Tuning a nanobody against a Pantoea DUF1795 domain-containing protein

This site on a DUF1795 domain-containing protein from Pantoea posed a problem of mixed chemistry. A helix displayed phenylalanine and methionine among positively charged side chains, while neighbouring strands offered isoleucines and backbone hydrogen-bonding groups, with an aspartate nearby. A binder had to cover the greasy surfaces while leaving the charges either paired or in water.

Target sequence: MNFTQFEARVRQWPAISFTTIILSRHHTDYEIYAIDDSSAVKTRLYLCQADNENHASLLIKQFTFWLMKINAAQRAGQEEKGSTEIPLLSE

Starting nanobody (VHH) sequence: QLQLVESGGGLVQAGGSMRLSCAASGSIADDVMGWHRQAPGKQRELVAAILDGTEVYDDSVKGRFTISRDNTKNTVYLQMNSLKVEDTAVYYCARYLIVDGRLSAYWGQGTQVTVSS

Predicted complex (target, then binder):
């Protein structure tokens, strides 16, 4: 997965502000999710499965960095956060 | 436990330049490293971050600030050019550690940058 694909996935849910990348271990799987850690519901977006703990660590770092990039660009256009009809693309 | 020591802050005139340094006590080559700042009465905000050779900047500093890393010295830098009064803040170096399957920030003590007009 590259940044363009990641951004497209995250922006499919424009009402959700994904803030955090998490590793979830379910049975033998290393599953990586993006979450809205600021809400009580903790909406989860499945991103991918890692092969092992080291691979999961690399993915957590990469996806967190990409979230920082998306959120930095959105901050200029969404400082008035509270509107529900925000476009998928923010300045 | 890796320690971070920021340095290079101080008083500077608007339009001037300053370079912040963040020396780590061990390797940072594989880590997300960043700079954040907190102005009085405001929340701490991301200024810049680096992972490998890829950089992210807040739009308010893009084109004026440059984050860089010297892995042989375990040091992260923030070169700040064309400084403005609104850049006045405490600047924090950050290293992100994986704790319970998520990245958490570890901060230095911060260095004050004051830009006078």

All structures here were predicted, and every outcome was computed from their interfaces rather than measured. Residues are numbered sequentially along each chain, not by an antibody scheme.

In the starting model, all three binding loops (CDR1, CDR2 and CDR3) met the target helix, around Lys61, Phe65 and Met68, and CDR3 also reached the strands. Each trial mutated the current lead, meaning the best design so far, beginning with this one.

1. Thr54→Arg/Gly101→Arg ranked lower than the starting design. Thr54 in CDR2 had rested against target Phe65, and Gly101 in CDR3 had shared a backbone hydrogen bond with target Leu23. The variant could not be placed reliably, so its contacts were unknown. Two long cations may have been awkward beside a target helix already rich in positive charge, but neither could be blamed individually.

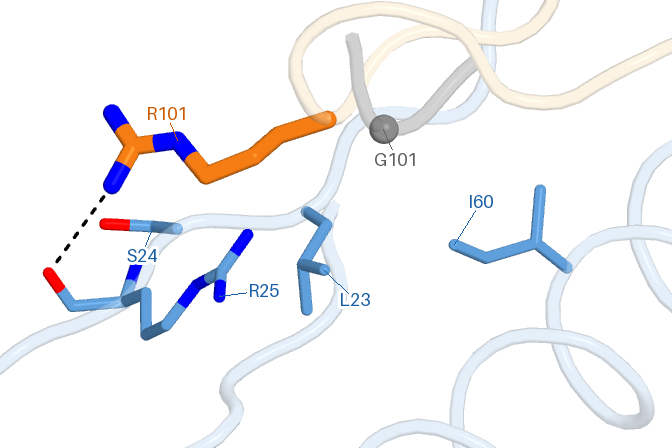
Binder Gly101→Arg is shown with the old residue in gray, the new one in orange and target Leu23, Ser24, Arg25 and Ile60 in blue. Only one of the repeated predictions is pictured each time, with dashes for its possible hydrogen bonds; the text follows the consensus of the predictions, so the two can differ.

2. Ala49→Val/Val56→Asp decreased predicted affinity. Both CDR2 residues had touched target Phe65, with Val56 also meeting target Lys69. No dependable binding geometry emerged for the variant. Aspartate can pair with lysine, but stripping water from a carboxylate beside a phenyl ring is costly, and extra bulk at position 49 may also have interfered.

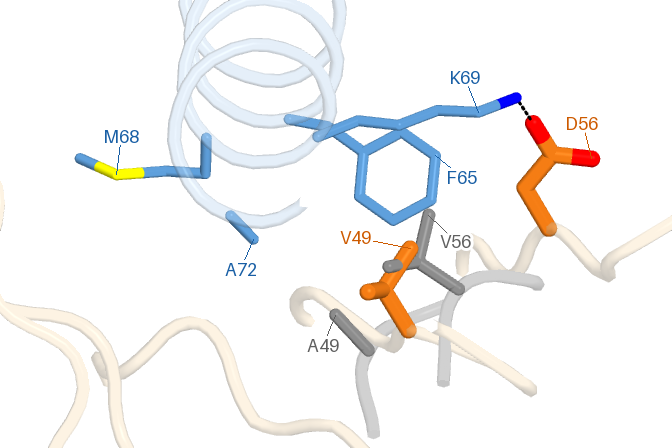
Binder Ala49→Val/Val56→Asp is shown beside target Phe65, Met68, Lys69 and Ala72.

3. Ala49→Leu/Arg102→Tyr was predicted to bind more weakly. Arg102 in CDR3 had done two jobs, lying against target Thr20 and Ile22 and forming a salt bridge with target Asp37. Tyrosine could not supply that charge, and leucine would need more room than alanine beside target Phe65. With the variant's placement uncertain, either explanation remained possible.

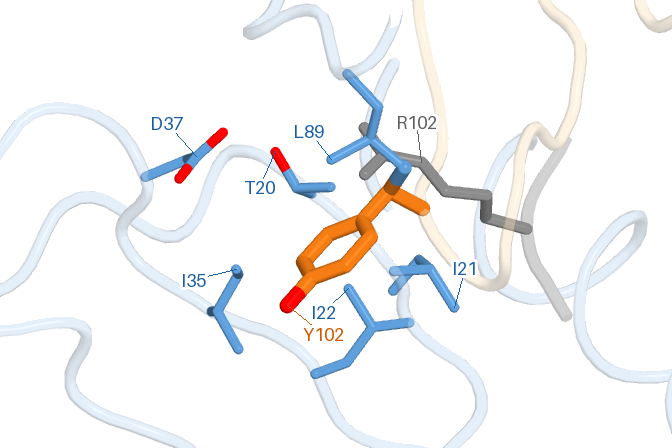
Binder Arg102→Tyr appears with target Thr20, Ile22, Ile35 and Asp37.

4. Glu55→Ile/Arg102→Ile was expected to hurt binding, and the starting design remained the current lead. Glu55 in CDR2 had only grazed target Phe65. Isoleucine at 102 offered hydrocarbon for target Ile22 but no charge for target Asp37. Losing that salt bridge was a plausible cause, although the paired mutations and an unreliable model left this unproven.

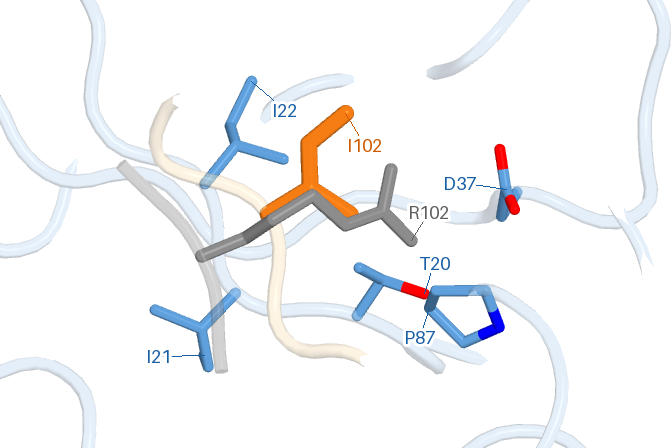
Binder Arg102→Ile is drawn near target Thr20, Ile21, Ile22 and Asp37.

5. Thr54→Gly/Glu55→Arg was predicted to bind far more tightly and became the current lead. The contacts did not explain the gain: Gly54 only brushed target Phe65, where threonine had made fuller contact, and Arg55 touched that ring as lightly as glutamate had. Glycine may have eased the CDR2 turn, or the charge reversal may have altered the loop's electrostatics. Both mutations were carried forward, with their contributions unresolved.

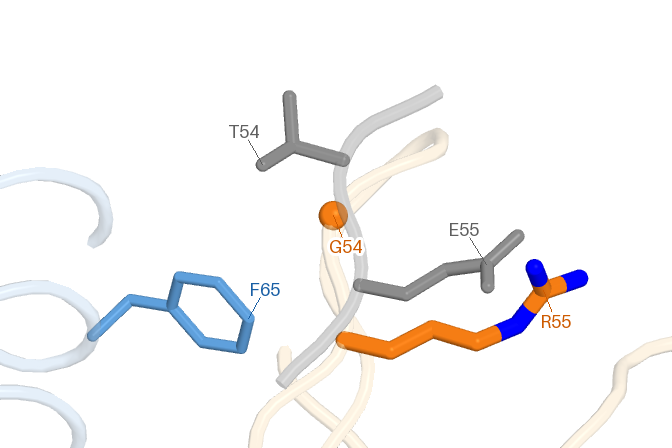
Binder Thr54→Gly/Glu55→Arg is shown next to target Phe65.

6. Leu51→Ser sharply decreased predicted affinity. In the current lead, this CDR2 leucine lay against target Lys61, Gln62 and Phe65, whereas the serine variant found no convincing placement. Leucine can cover both an aromatic ring and the hydrocarbon stem of a lysine. Serine was probably too short and polar to do either.

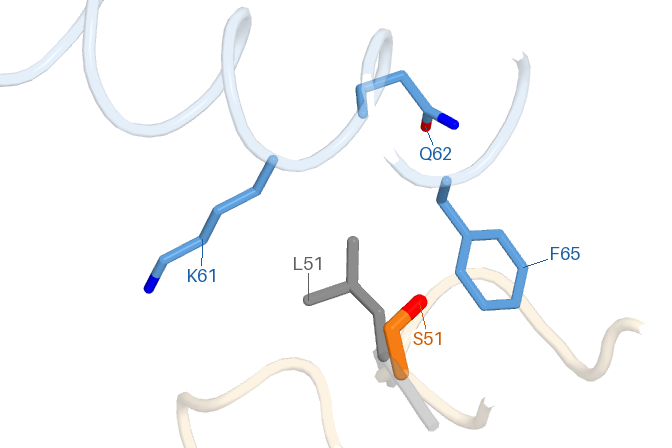
Binder Leu51→Ser appears alongside target Lys61, Gln62 and Phe65.

7. Ala49→Arg ranked far lower. The alanine methyl group had sat against target Phe65, and the arginine variant could not be modelled with confidence. This single mutation suggested that the position had little room for a long, charged side chain. Limited space would also fit the earlier losses involving valine and leucine there.

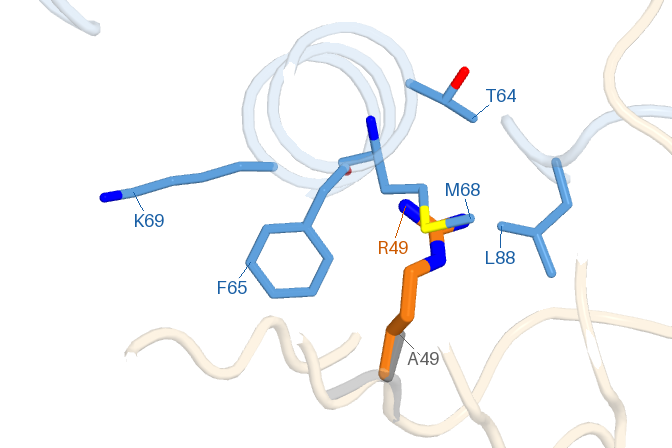
Binder Ala49→Arg is laid onto the earlier design's pose, near target Thr64, Phe65, Met68 and Lys69.

8. Tyr96→Val/Tyr106→Asn was predicted to bind much more weakly. Of these CDR3 tyrosines, Tyr96 had contacted target Met68 and Leu88, while Tyr106 had no persistent partner on the target. Aromatic rings pair well with methionine, so the shorter valine may have left that surface uncovered. The new contacts were uncertain, however, and Asn106 could have disturbed the loop indirectly.

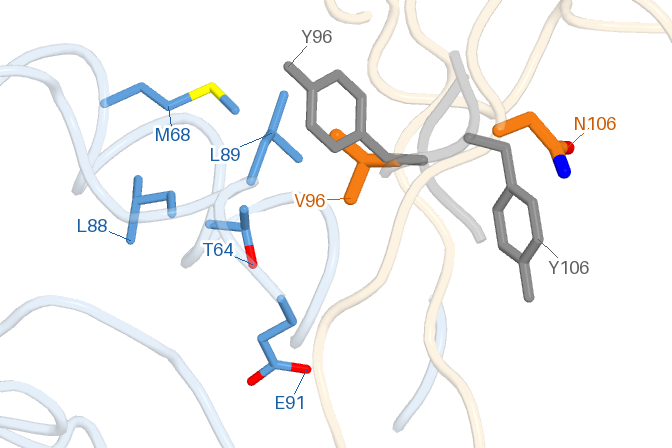
Binder Tyr96→Val/Tyr106→Asn is drawn with target Thr64, Met68, Leu88 and Leu89.

9. With Val56→Trp/Leu103→Val, predicted affinity fell steeply. Val56 had fitted against target Phe65 and Lys69, and Leu103 in CDR3 against target Lys61 and Thr64. No trustworthy arrangement replaced these contacts. Both new residues were hydrophobic, which pointed to shape: tryptophan may have crowded one spot, or valine fallen short at the other.

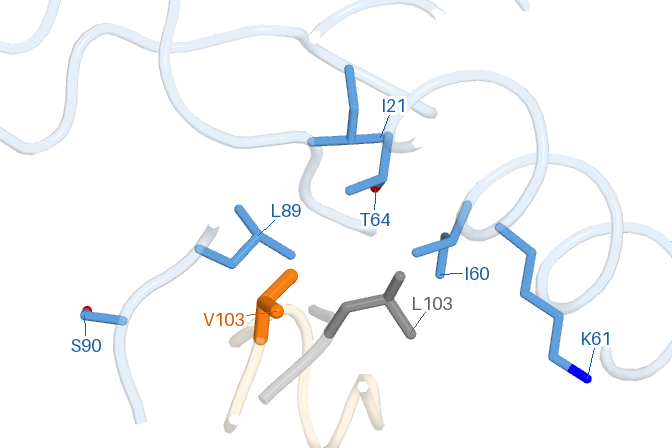
Binder Leu103→Val is superimposed on the earlier design's pose, beside target Ile21, Ile60, Lys61 and Thr64.

10. Asp58→Ser/Tyr106→Phe ranked about the same and was not kept. Neither position held a consistent target contact before or after. Asp58 in CDR2 had formed a salt bridge with target Arg75 in the starting model, but that pairing was not steady in the current lead, which may explain why its charge was dispensable.

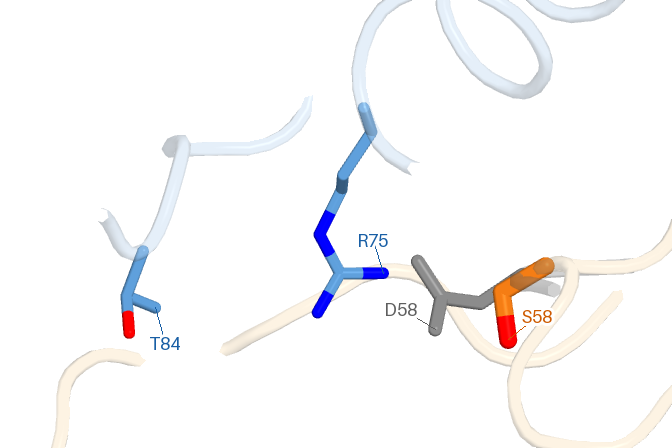
Binder Asp58→Ser is shown with target Arg75 and Thr84.

11. Val32→Gly/Ile98→Met was expected to hurt binding greatly. Val32 in CDR1 had spanned target Lys61 and Met68, and Ile98 in CDR3 had nestled against target Ser57, Ile60 and Lys61. The variant's position on the target was unresolved. Glycine removed a side chain and methionine replaced a branched one with a flexible one, so either could have loosened the fit along the helix.

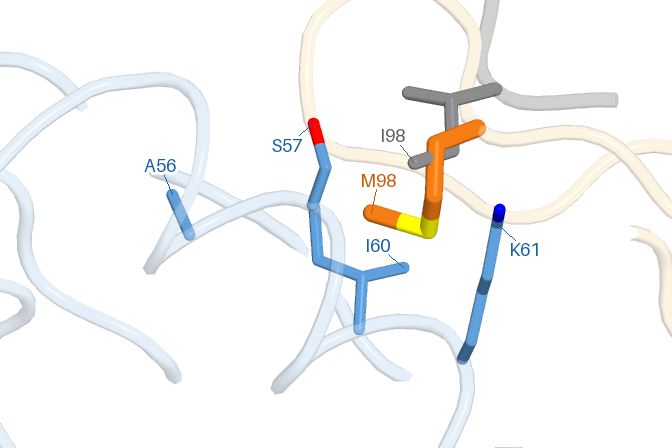
Binder Ile98→Met is overlaid on the earlier design's pose, with target Ala56, Ser57, Ile60 and Lys61.

12. Val56→Pro caused a large decrease in predicted affinity. Valine had met target Phe65 and Lys69, but the proline variant gave no reliable complex. Although similar in size, proline restricts the backbone and lacks an amide hydrogen, so it may have distorted this stretch of CDR2.

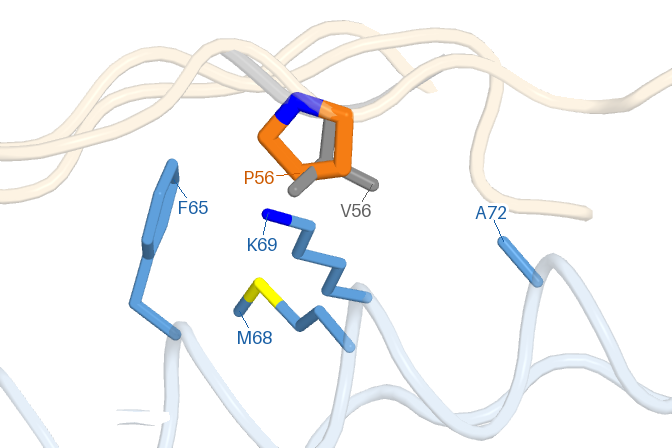
Binder Val56→Pro is placed on the earlier design's pose, near target Phe65, Met68, Lys69 and Ala72.

13. Gly101→Asp increased predicted affinity, and the variant became the current lead. Asp101 kept the backbone hydrogen bond to target Leu23 and added packing against target Ile22 and Leu23, although binder Ile98 lost its contact with target Lys61. The fuller contact with the strand probably outweighed that loss. No salt bridge appeared for the new carboxylate.

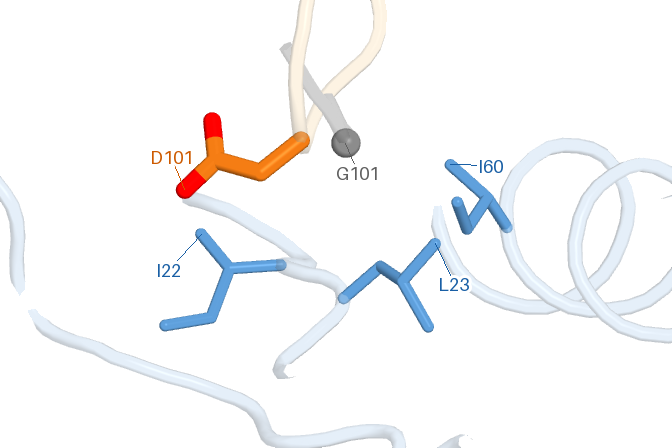
Binder Gly101→Asp appears beside target Ile22, Leu23 and Ile60.

14. Leu51→Arg/Asp101→Glu ranked far below the current lead. Leu51 had covered target Lys61, Gln62 and Phe65, and Asp101 had lain along target Ile22 and Leu23. The variant's contacts could not be assigned. Arginine would bring positive charge close to the lysine and, like serine earlier, remove a nonpolar fit, though the longer glutamate may have contributed too.

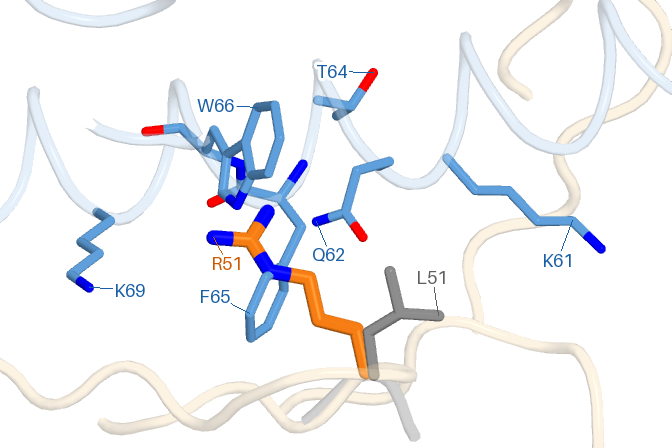
Binder Leu51→Arg is laid over the earlier design's pose, with target Lys61, Gln62, Phe65 and Trp66.

15. Val56→Thr left predicted affinity essentially unchanged and was not carried forward. Threonine still met target Phe65 and Lys69, although the binder shifted on the target. It has nearly the same branched shape as valine, suggesting that shape mattered more here than strict hydrophobicity.

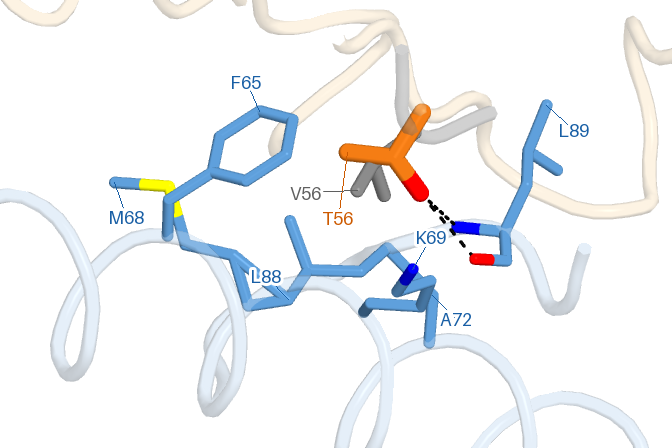
Binder Val56→Thr is drawn near target Phe65, Met68, Lys69 and Ala72.

16. Val32→Ile ranked about level with the current lead, which was retained. Isoleucine preserved the contacts with target Lys61 and Met68 and also reached target Thr64 and Phe65. Elsewhere, binder Leu51 lost contact with target Gln62, and binder Asp101 with target Ile22. The local gain may have been offset by those losses.

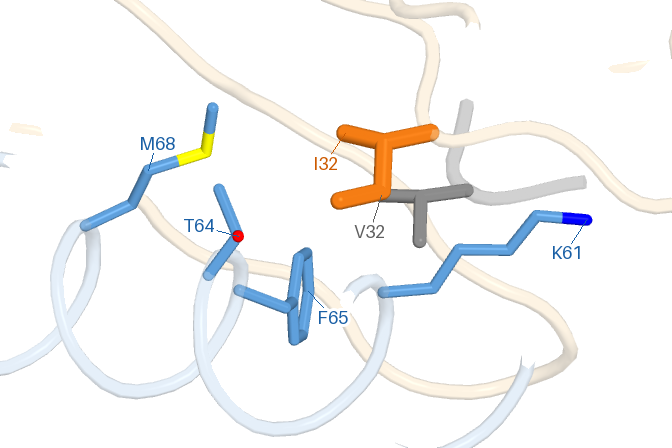
Binder Val32→Ile is shown among target Lys61, Thr64, Phe65 and Met68.

The best design overall came from trial 13 and carried Thr54→Gly/Glu55→Arg/Gly101→Asp. It ranked far higher than the start, and its interface was predicted with moderate confidence.

Final nanobody sequence: QLQLVESGGGLVQAGGSMRLSCAASGSIADDVMGWHRQAPGKQRELVAAILDGGRVYDDSVKGRFTISRDNTKNTVYLQMNSLKVEDTAVYYCARYLIVDDRLSAYWGQGTQVTVSS

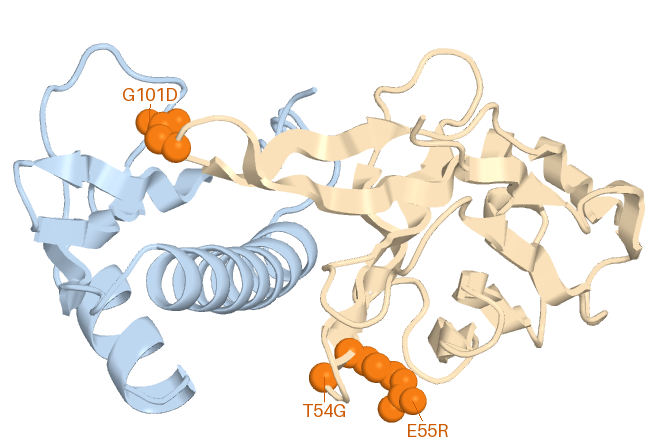
The whole final complex is shown with the target in pale blue, the binder in pale orange and the side chains that differ from the start as orange spheres.

Against the target helix, the predictions favored closely fitted, largely nonpolar side chains. Around target Phe65, that meant a small alanine at binder position 49, leucine at 51 and a compact branched residue, valine or threonine, at 56. Valine or isoleucine at binder position 32 suited target Lys61 and Met68. Binder Tyr96, Ile98 and Leu103 completed this surface, though they were changed only alongside other residues. The largest predicted gain came from binder Gly54 and Arg55 together, despite their scant contact with the target.

At the target strands, the predictions favored aspartate over glycine at binder position 101, with the backbone hydrogen bond to target Leu23 intact. More tentatively, they favored keeping binder Arg102 opposite target Asp37. The clearest things to avoid were arginine at binder position 49, serine at 51 and proline at 56. Paired mutations also cautioned against putting charge at 51 or 56, adding bulk at 49 or 56, and trimming the side chains at 32, 96 or 103.